# Tuning a nanobody against a phosphopantetheine-binding protein

The starting design was a 116-residue nanobody modelled against a largely helical patch on a phosphopantetheine-binding protein from Nitrosomonas sp. All structures and effects described here came from computer predictions, not measurements.

Target sequence: GKVDRKALPEPDMDAQCADRYVAPRTETEKKIAAIWADVLKLDKVGIYDNFFQLGGHSLLVMQIVSRIQAKFQTKLAVRTVFEAATVEALSKAVDIAQWAEKNDQFEIYHTEMDYEDIAI

Starting design: QVQLVESGGGLVQPGGRLRLSCAASGFTFPILSMQWYRQSPGTERELVAAIIIIQGFIDYGDSVKGRFTISRDNAKTTVYLEMNSLKPEDTATYYCSAMDEEGEYWGRGTQVTVSS

Backbone model:
């Protein structure tokens, strides 16, 4: 039998994995990717790219939190950026946060009405 | 009450070394990252080194790669910056920063001066 003709892994596998860009697919993903690209000074950001591997750090976290809160009119915890550190993951977290705020505003409205009914 | 206290700055000759420390206290939420920034007069604050604790990443500013090392103690209450092969261009006020889920906190800074 012949030796050594199939033993070596191809070096190109790591390069192919590292260079794969996946474009934003939803409106939330498009908006978040654009914010990241601007803050990080990049031409584009794929939805599976990690913010911190792209050069993100604490001052830039504060910038993206501020911009996302303004763009989506929702609160976003700093911790969420650290835990959901890809555009795809952060987009899901933003959608959940918007849903939660609608429910909290509904509960506040009901409490205000109950207050008037109970007075006196 | 959150406090970050830097120490270890001073005057050193080119090629010398210093070790900066930042003692963190008063955090009620888990610390997500700790970092060092520096600022020279007339410039914007720049990243020197960061530990992104929850993600397990360490990063350095381009001008300090290979010369500076950030580390953290086992109790996770103190972060260090080992500064080797210091150059006059490293002269700056060095600020410790830490983030938790509520935001970012800053120390008062410690001066590092590299001069003959």
């Amino acid at each position: 039998g012949k030796v050594d003709r199939k033993a070596l892994p191809e070096p190109d596998m790591d390069a192919q994995c590292a260079d794969r860009y996946v474009a934003p697919r939803t409106e939330t993903e498009k908006k978040i990717a654009a914010i990241w690209a601007d803050v990080l000074k990049l031409d584009k950001v794929g939805i599976y790219d990690n913010f911190f591997q792209l050069g993100g750090h604490s001052l830039l976290v504060m910038q993206i939190v501020s911009r996302i809160q303004a763009k989506f009119q929702t609160k976003l915890a700093v911790r969420t950026v650290f835990e959901a550190a890809t555009v795809e993951a952060l987009s899901k977290a933003v959608d959940i946060a918007q849903w939660a705020e609608k429910n909290d505003q509904f509960e506040i409205y009901h409490t205000e009405m109950d207050y008037e009914d109970i007075a006196i | 009450q959150v406090q970050l206290v830097e120490s270890g700055g001073g005057l050193v000759q080119p090629g010398g070394r210093l070790r900066l420390s930042c003692a963190a206290s008063g955090f009620t939420f888990p610390i997500l990252s700790m970092q060092w920034y520096r600022q020279s007069p007339g410039t914007e604050r720049e990243l020197v080194a960061a530990i992104i604790i929850i993600q397990g990443f360490i990063d350095y500013g381009d001008s300090v790669k290979g010369r500076f090392t950030i580390s953290r103690d086992n109790a996770k209450t103190t972060v260090y910056l080992e500064m080797n092969s210091l150059k006059p261009e490293d002269t700056a006020t060095y600020y410790c920063s830490a983030m938790d889920e509520e935001g970012e906190y800053w120390g008062r800074g410690t001066q590092v001066t590299v001069s003959s």

Residues are numbered sequentially along each chain, not by an antibody scheme.

All three binding loops converged on the target's Phe82: Leu32 and Ser33 from CDR1, Ile52, Ile54 and Gln55 from CDR2, and Met99 from CDR3. CDR2 also covered target Phe52 and Gln53. The binder's Gln35, Tyr37 and Glu104 hydrogen-bonded to target Ser58, while its framework residues Tyr37, Leu47 and Trp106 together cradled target His57 and Leu59.

## 1. F57H and E104T

Following F57H and E104T, the target was predicted to be bound far worse than by the starting design. The binder's Phe57 had rested on target Gln53, and its Glu104 had hydrogen-bonded to target Ser58. Smaller side chains may have weakened both contacts, but no reliable pose emerged to confirm this.

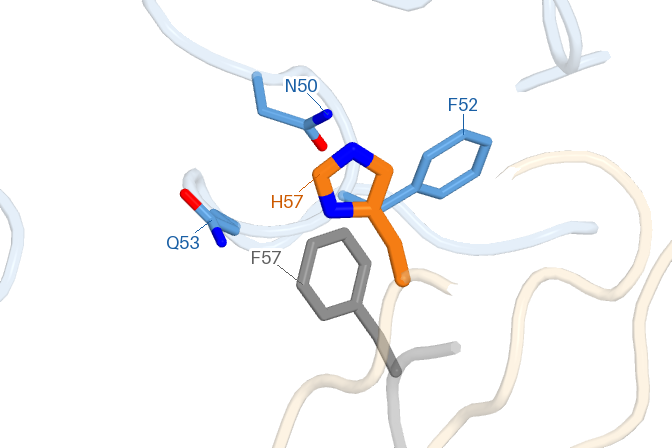
F57H beside target Asn50, Phe52 and Gln53, with the old side chain gray, the new one orange and the target's residues blue. Each close-up shows one of several predicted models, with close polar atoms joined by dashes; the text counts only contacts that most of the models share.

## 2. I52W, Q55R and E104L

Together, I52W, Q55R and E104L sharply lowered predicted affinity, leaving the binder's placement uncertain. Its Ile52 had touched both target Phe52 and Phe82, where tryptophan may have been too bulky. The other replacements altered hydrogen-bonding residues, and leucine could not offer target Ser58 a polar side chain.

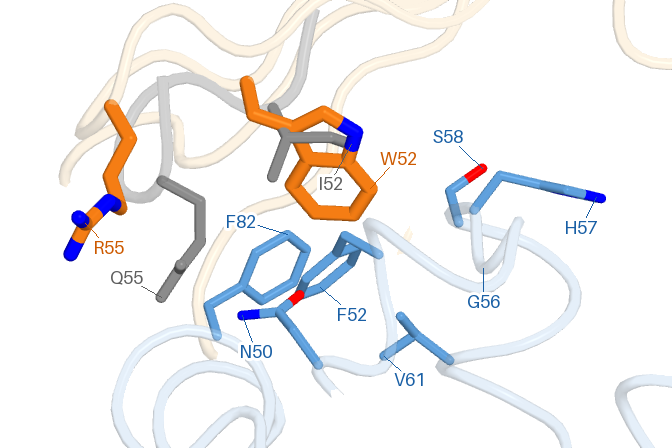
I52W and Q55R, overlaid on the earlier design's pose, near target Asn50, Phe52 and Phe82.

## 3. F57W and E104H

With F57W and E104H, the binder's modelled engagement with the target was enhanced, making this the best design so far. Trp57 reached target Phe52 as well as Gln53. His104 kept the hydrogen bond to target Ser58 and added packing against Leu59. The broader coverage plausibly outweighed a lost contact between binder Ile54 and target Glu83. Both replacements were carried forward, though neither could be credited alone.

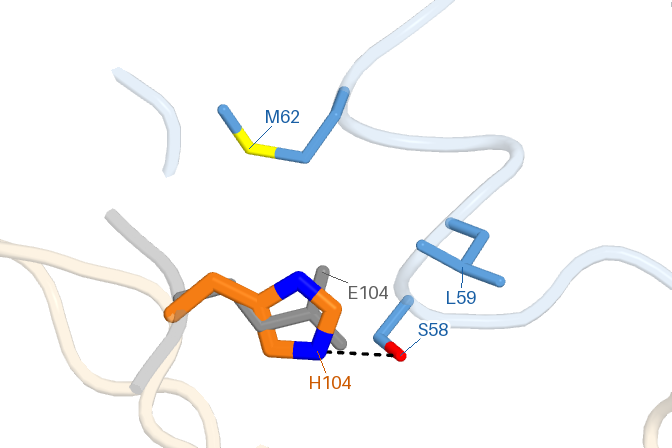
E104H beside target Ser58, Leu59 and Met62.

## 4. I52K and E101M

As a result of I52K and E101M, computed affinity fell steeply, and no dependable pose was found. Lysine brought a charge to a position facing two target phenylalanines, while methionine removed the salt bridge from binder Glu101 to target Arg79. Either could have been costly.

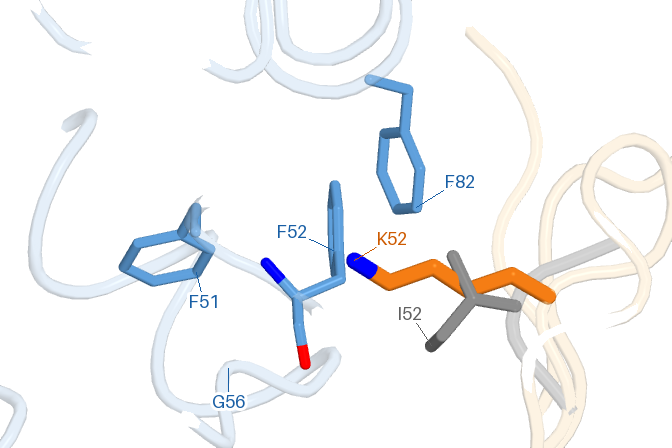
I52K, overlaid on the earlier design's pose, near target Phe51, Phe52 and Phe82.

## 5. L32D and W57L

The predicted affinity of the L32D and W57L variant came out far behind the best design so far. Its geometry was unresolved. Binder Leu32 had lain against target Arg79 and Phe82; aspartate might suit the arginine, but probably not the greasy ring. Leucine also offered less surface than tryptophan to target Phe52 and Gln53.

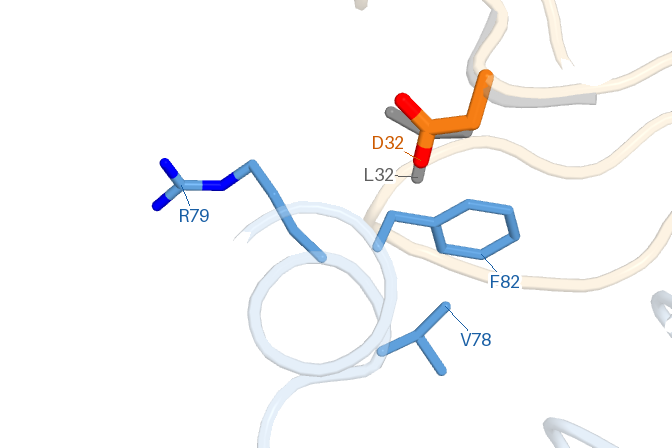
L32D, overlaid on the earlier design's pose, near target Val78, Arg79 and Phe82.

## 6. Q35Y and E101Y

Computationally, the binder carrying Q35Y and E101Y bound much less favorably than the best design so far. Tyr35 pressed against target His57 and Ser58, hydrogen-bonding to the serine's backbone, and the pose shifted. Tyr101 still touched target Arg79, but without a salt bridge. The added packing apparently did not compensate for the disruption.

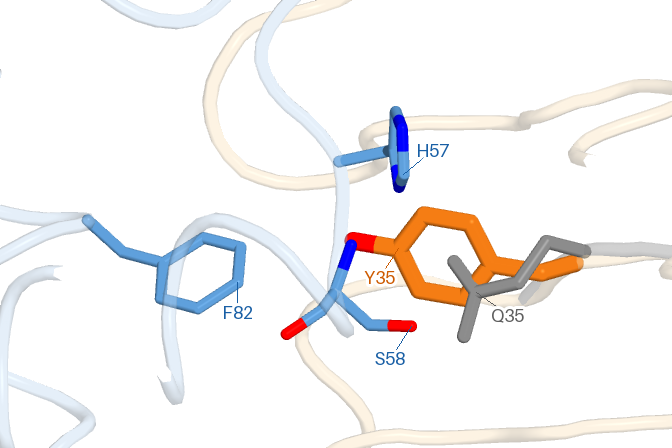
Q35Y beside target His57, Ser58 and Phe82.

## 7. L32Q, I52V and I54V

Following L32Q, I52V and I54V, the target was expected to be bound far worse than by the best design so far. All three original side chains had touched target Phe82. Making one polar and shortening the others may have loosened that enclosure, although the complex could not be modelled reliably.

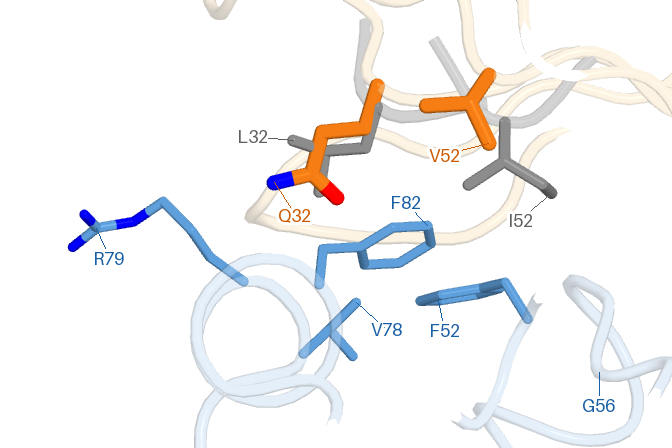
I52V and L32Q, overlaid on the earlier design's pose, near target Phe52, Arg79 and Phe82.

## 8. L32D and I52Y

The pair L32D and I52Y greatly lowered predicted affinity. The binder sat differently: Asp32 found no consistent partner, and Tyr52 met target Met62 and Gln69 instead of Phe52 and Phe82. Its new hydrogen bond to Gln69 seemed a poor exchange for the original hydrophobic fit.

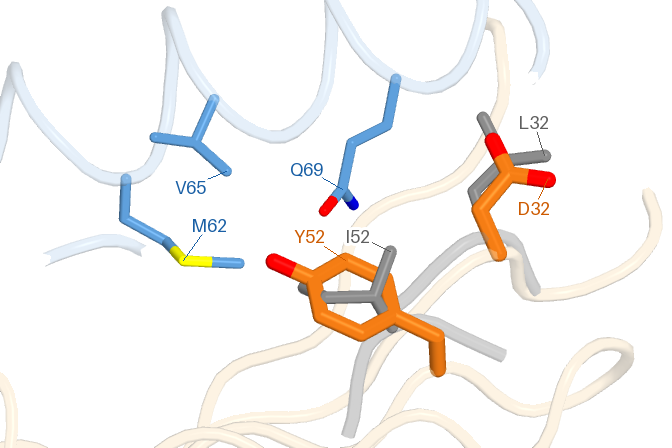
I52Y and L32D near target Met62, Val65 and Gln69, with the earlier binder overlaid on the variant's pose.

## 9. I54L, W57G and E101V

When the binder took on I54L, W57G and E101V, its modelled engagement was severely impaired, with no convincing placement. Glycine removed the ring covering target Phe52 and Gln53, valine removed the charge paired with target Arg79, and leucine reshaped a side chain touching target Phe82. Their effects could not be separated.

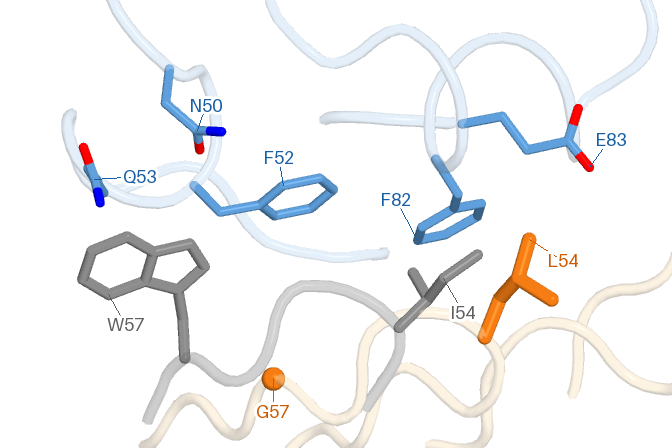
I54L and W57G beside target Phe52, Gln53, Phe82 and Glu83.

## 10. I52Y and D100A

As a result of I52Y and D100A, computed affinity dropped sharply, and the pose was uncertain. Binder Asp100 had only grazed target Val78, so crowding by tyrosine at target Phe52 and Phe82 was the simpler explanation. However, the aspartate might also have helped shape CDR3.

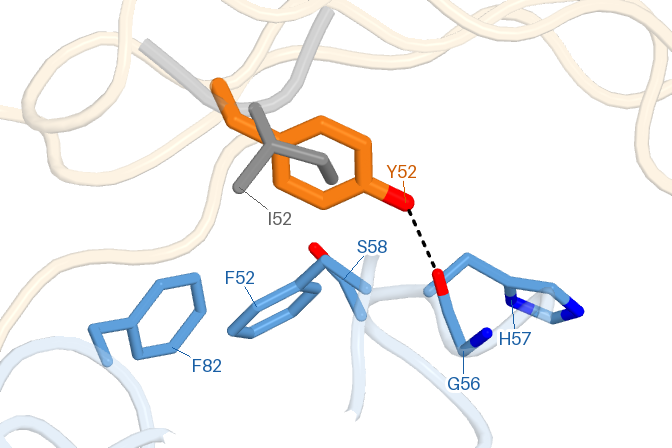
I52Y beside target Phe52, Gly56 and Phe82.

## 11. S33N and D59E

The predicted affinity of the S33N and D59E variant came out behind the best design so far. Asn33 stayed against target Phe82 and gained a hydrogen bond to Ser58, while Glu59 made fuller contact with target Gly55. Yet binder Tyr37 and His104 each lost a hydrogen bond to that serine, suggesting that a new partner had disturbed the existing network.

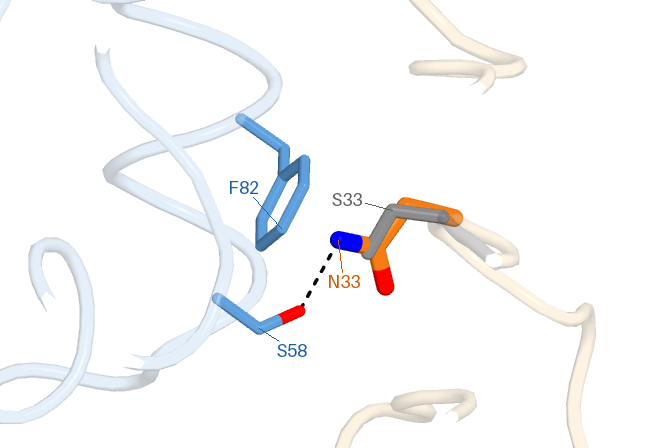
S33N beside target Ser58 and Phe82.

## 12. D100G and H104T

Computationally, the binder carrying D100G and H104T bound far less favorably than the best design so far. No trustworthy pose emerged. Threonine was perhaps too short to reproduce the histidine's contacts with target Ser58 and Leu59, and glycine may have made CDR3 too flexible.

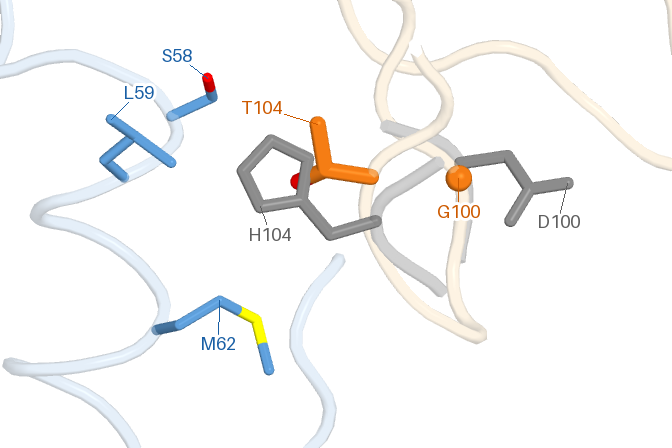
H104T and D100G with target Ser58, Leu59 and Met62.

## 13. L32F and Q35D

Following L32F and Q35D, the target was predicted to be bound better than by the best design so far, and both replacements were kept. Phe32 retained the contacts with target Arg79 and Phe82 and also reached Val78. Asp35 preserved a hydrogen bond to target Ser58, perhaps strengthened by its charge. Either could have offset binder Met99 losing touch with target Val61.

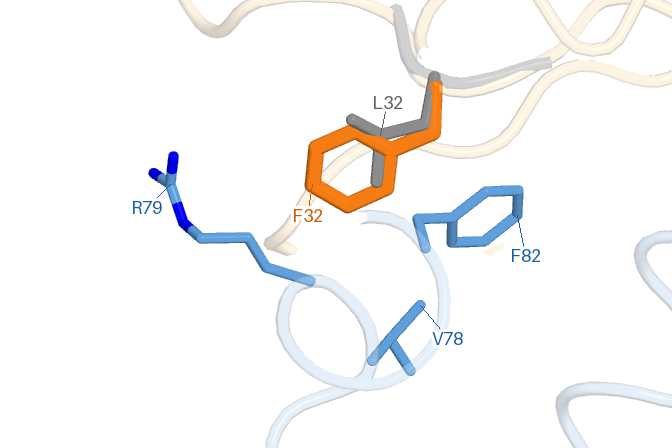
L32F beside target Val78, Arg79 and Phe82.

## 14. S33I and D35Y

Introducing S33I and D35Y lowered modelled affinity drastically and left no credible pose. Binder Ser33 had sat against target Phe82, and Asp35 had hydrogen-bonded to target Ser58. There was probably too little room for the larger side chains.

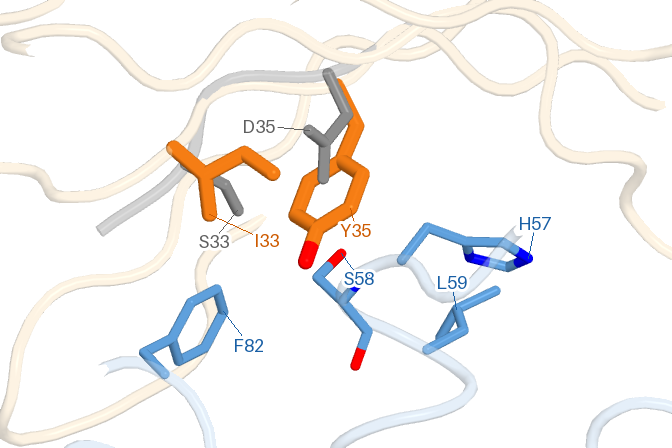
S33I and D35Y, overlaid on the earlier design's pose, near target His57, Ser58 and Phe82.

## 15. F32M, I54T and D59E

Once the binder took on F32M, I54T and D59E, its predicted engagement was enhanced, and all three were carried forward. Thr54 still touched target Phe82 and added a hydrogen bond to its backbone, which isoleucine's side chain could not make. Met32 kept target Arg79 and Phe82 but gave up Val78, while Glu59 settled against target Gly55. The new hydrogen bond was a plausible contributor, but no variant isolated it.

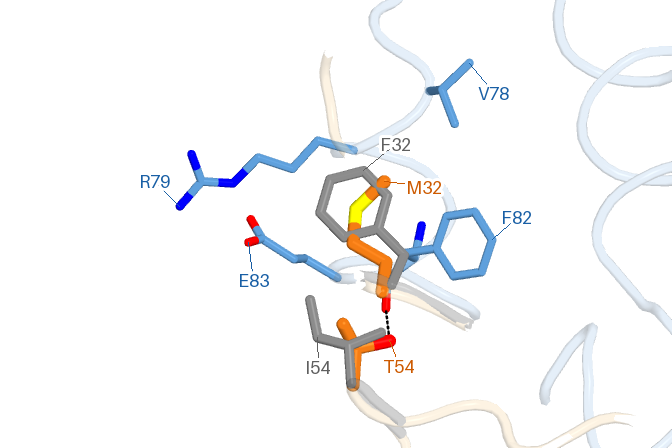
F32M and I54T beside target Val78, Arg79, Phe82 and Glu83.

## 16. S33E, T54S and W57Y

As a result of S33E, T54S and W57Y, computed affinity decreased greatly. Ser54 lost the threonine's hydrogen bond and only brushed target Phe82. Tyr57 exchanged the tryptophan's hydrogen bond to the target Phe52 backbone for one to Gln53. Glu33 gained contacts with target His57 and Ser58, but may have buried a charge beside Phe82.

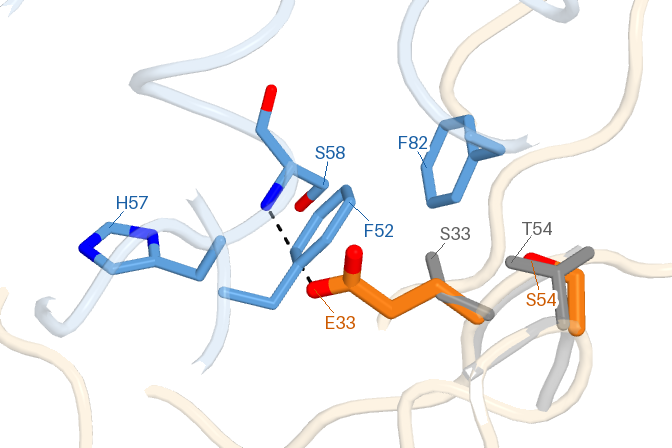
S33E and T54S beside target Phe52, His57, Ser58 and Phe82.

## The best design and its lessons

Variant 15 was the best overall, with predicted binding far better than the starting design's. Its net replacements were L32M, Q35D, I54T, F57W, D59E and E104H, and its interface was modelled with confidence.

Final design: QVQLVESGGGLVQPGGRLRLSCAASGFTFPIMSMDWYRQSPGTERELVAAIIITQGWIEYGDSVKGRFTISRDNAKTTVYLEMNSLKPEDTATYYCSAMDEEGHYWGRGTQVTVSS

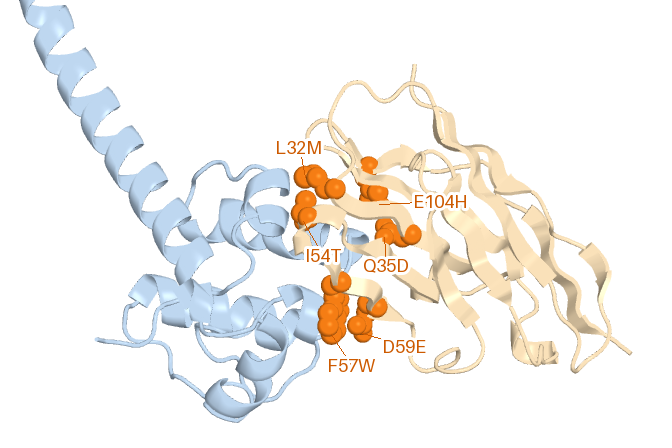
The whole final complex, with the target pale blue, the binder pale orange and side chains that differ from the start as orange spheres.

Because replacements always came in groups, preferences at single positions remain inferences. Around target Phe82, the predictions favored a hydrophobic side chain at binder position 32, a small serine at 33, isoleucine at 52, and a threonine at 54 that both packed and hydrogen-bonded. Beside target Phe52 and Gln53, they favored the broad ring of binder Trp57.

At target Ser58, they favored well-fitting hydrogen-bond partners, namely binder Asp35 and His104, and opposite target Arg79, the negative charge of binder Glu101. The binder's Tyr37, Leu47, Met99 and Trp106 also formed part of the interface but were never varied.

On the binder, the predictions argued against aspartate or glutamine at 32, extra bulk at 33 or 35, replacing Ile52, shrinking the side chains at 57, 100 or 104, and neutralizing Glu101.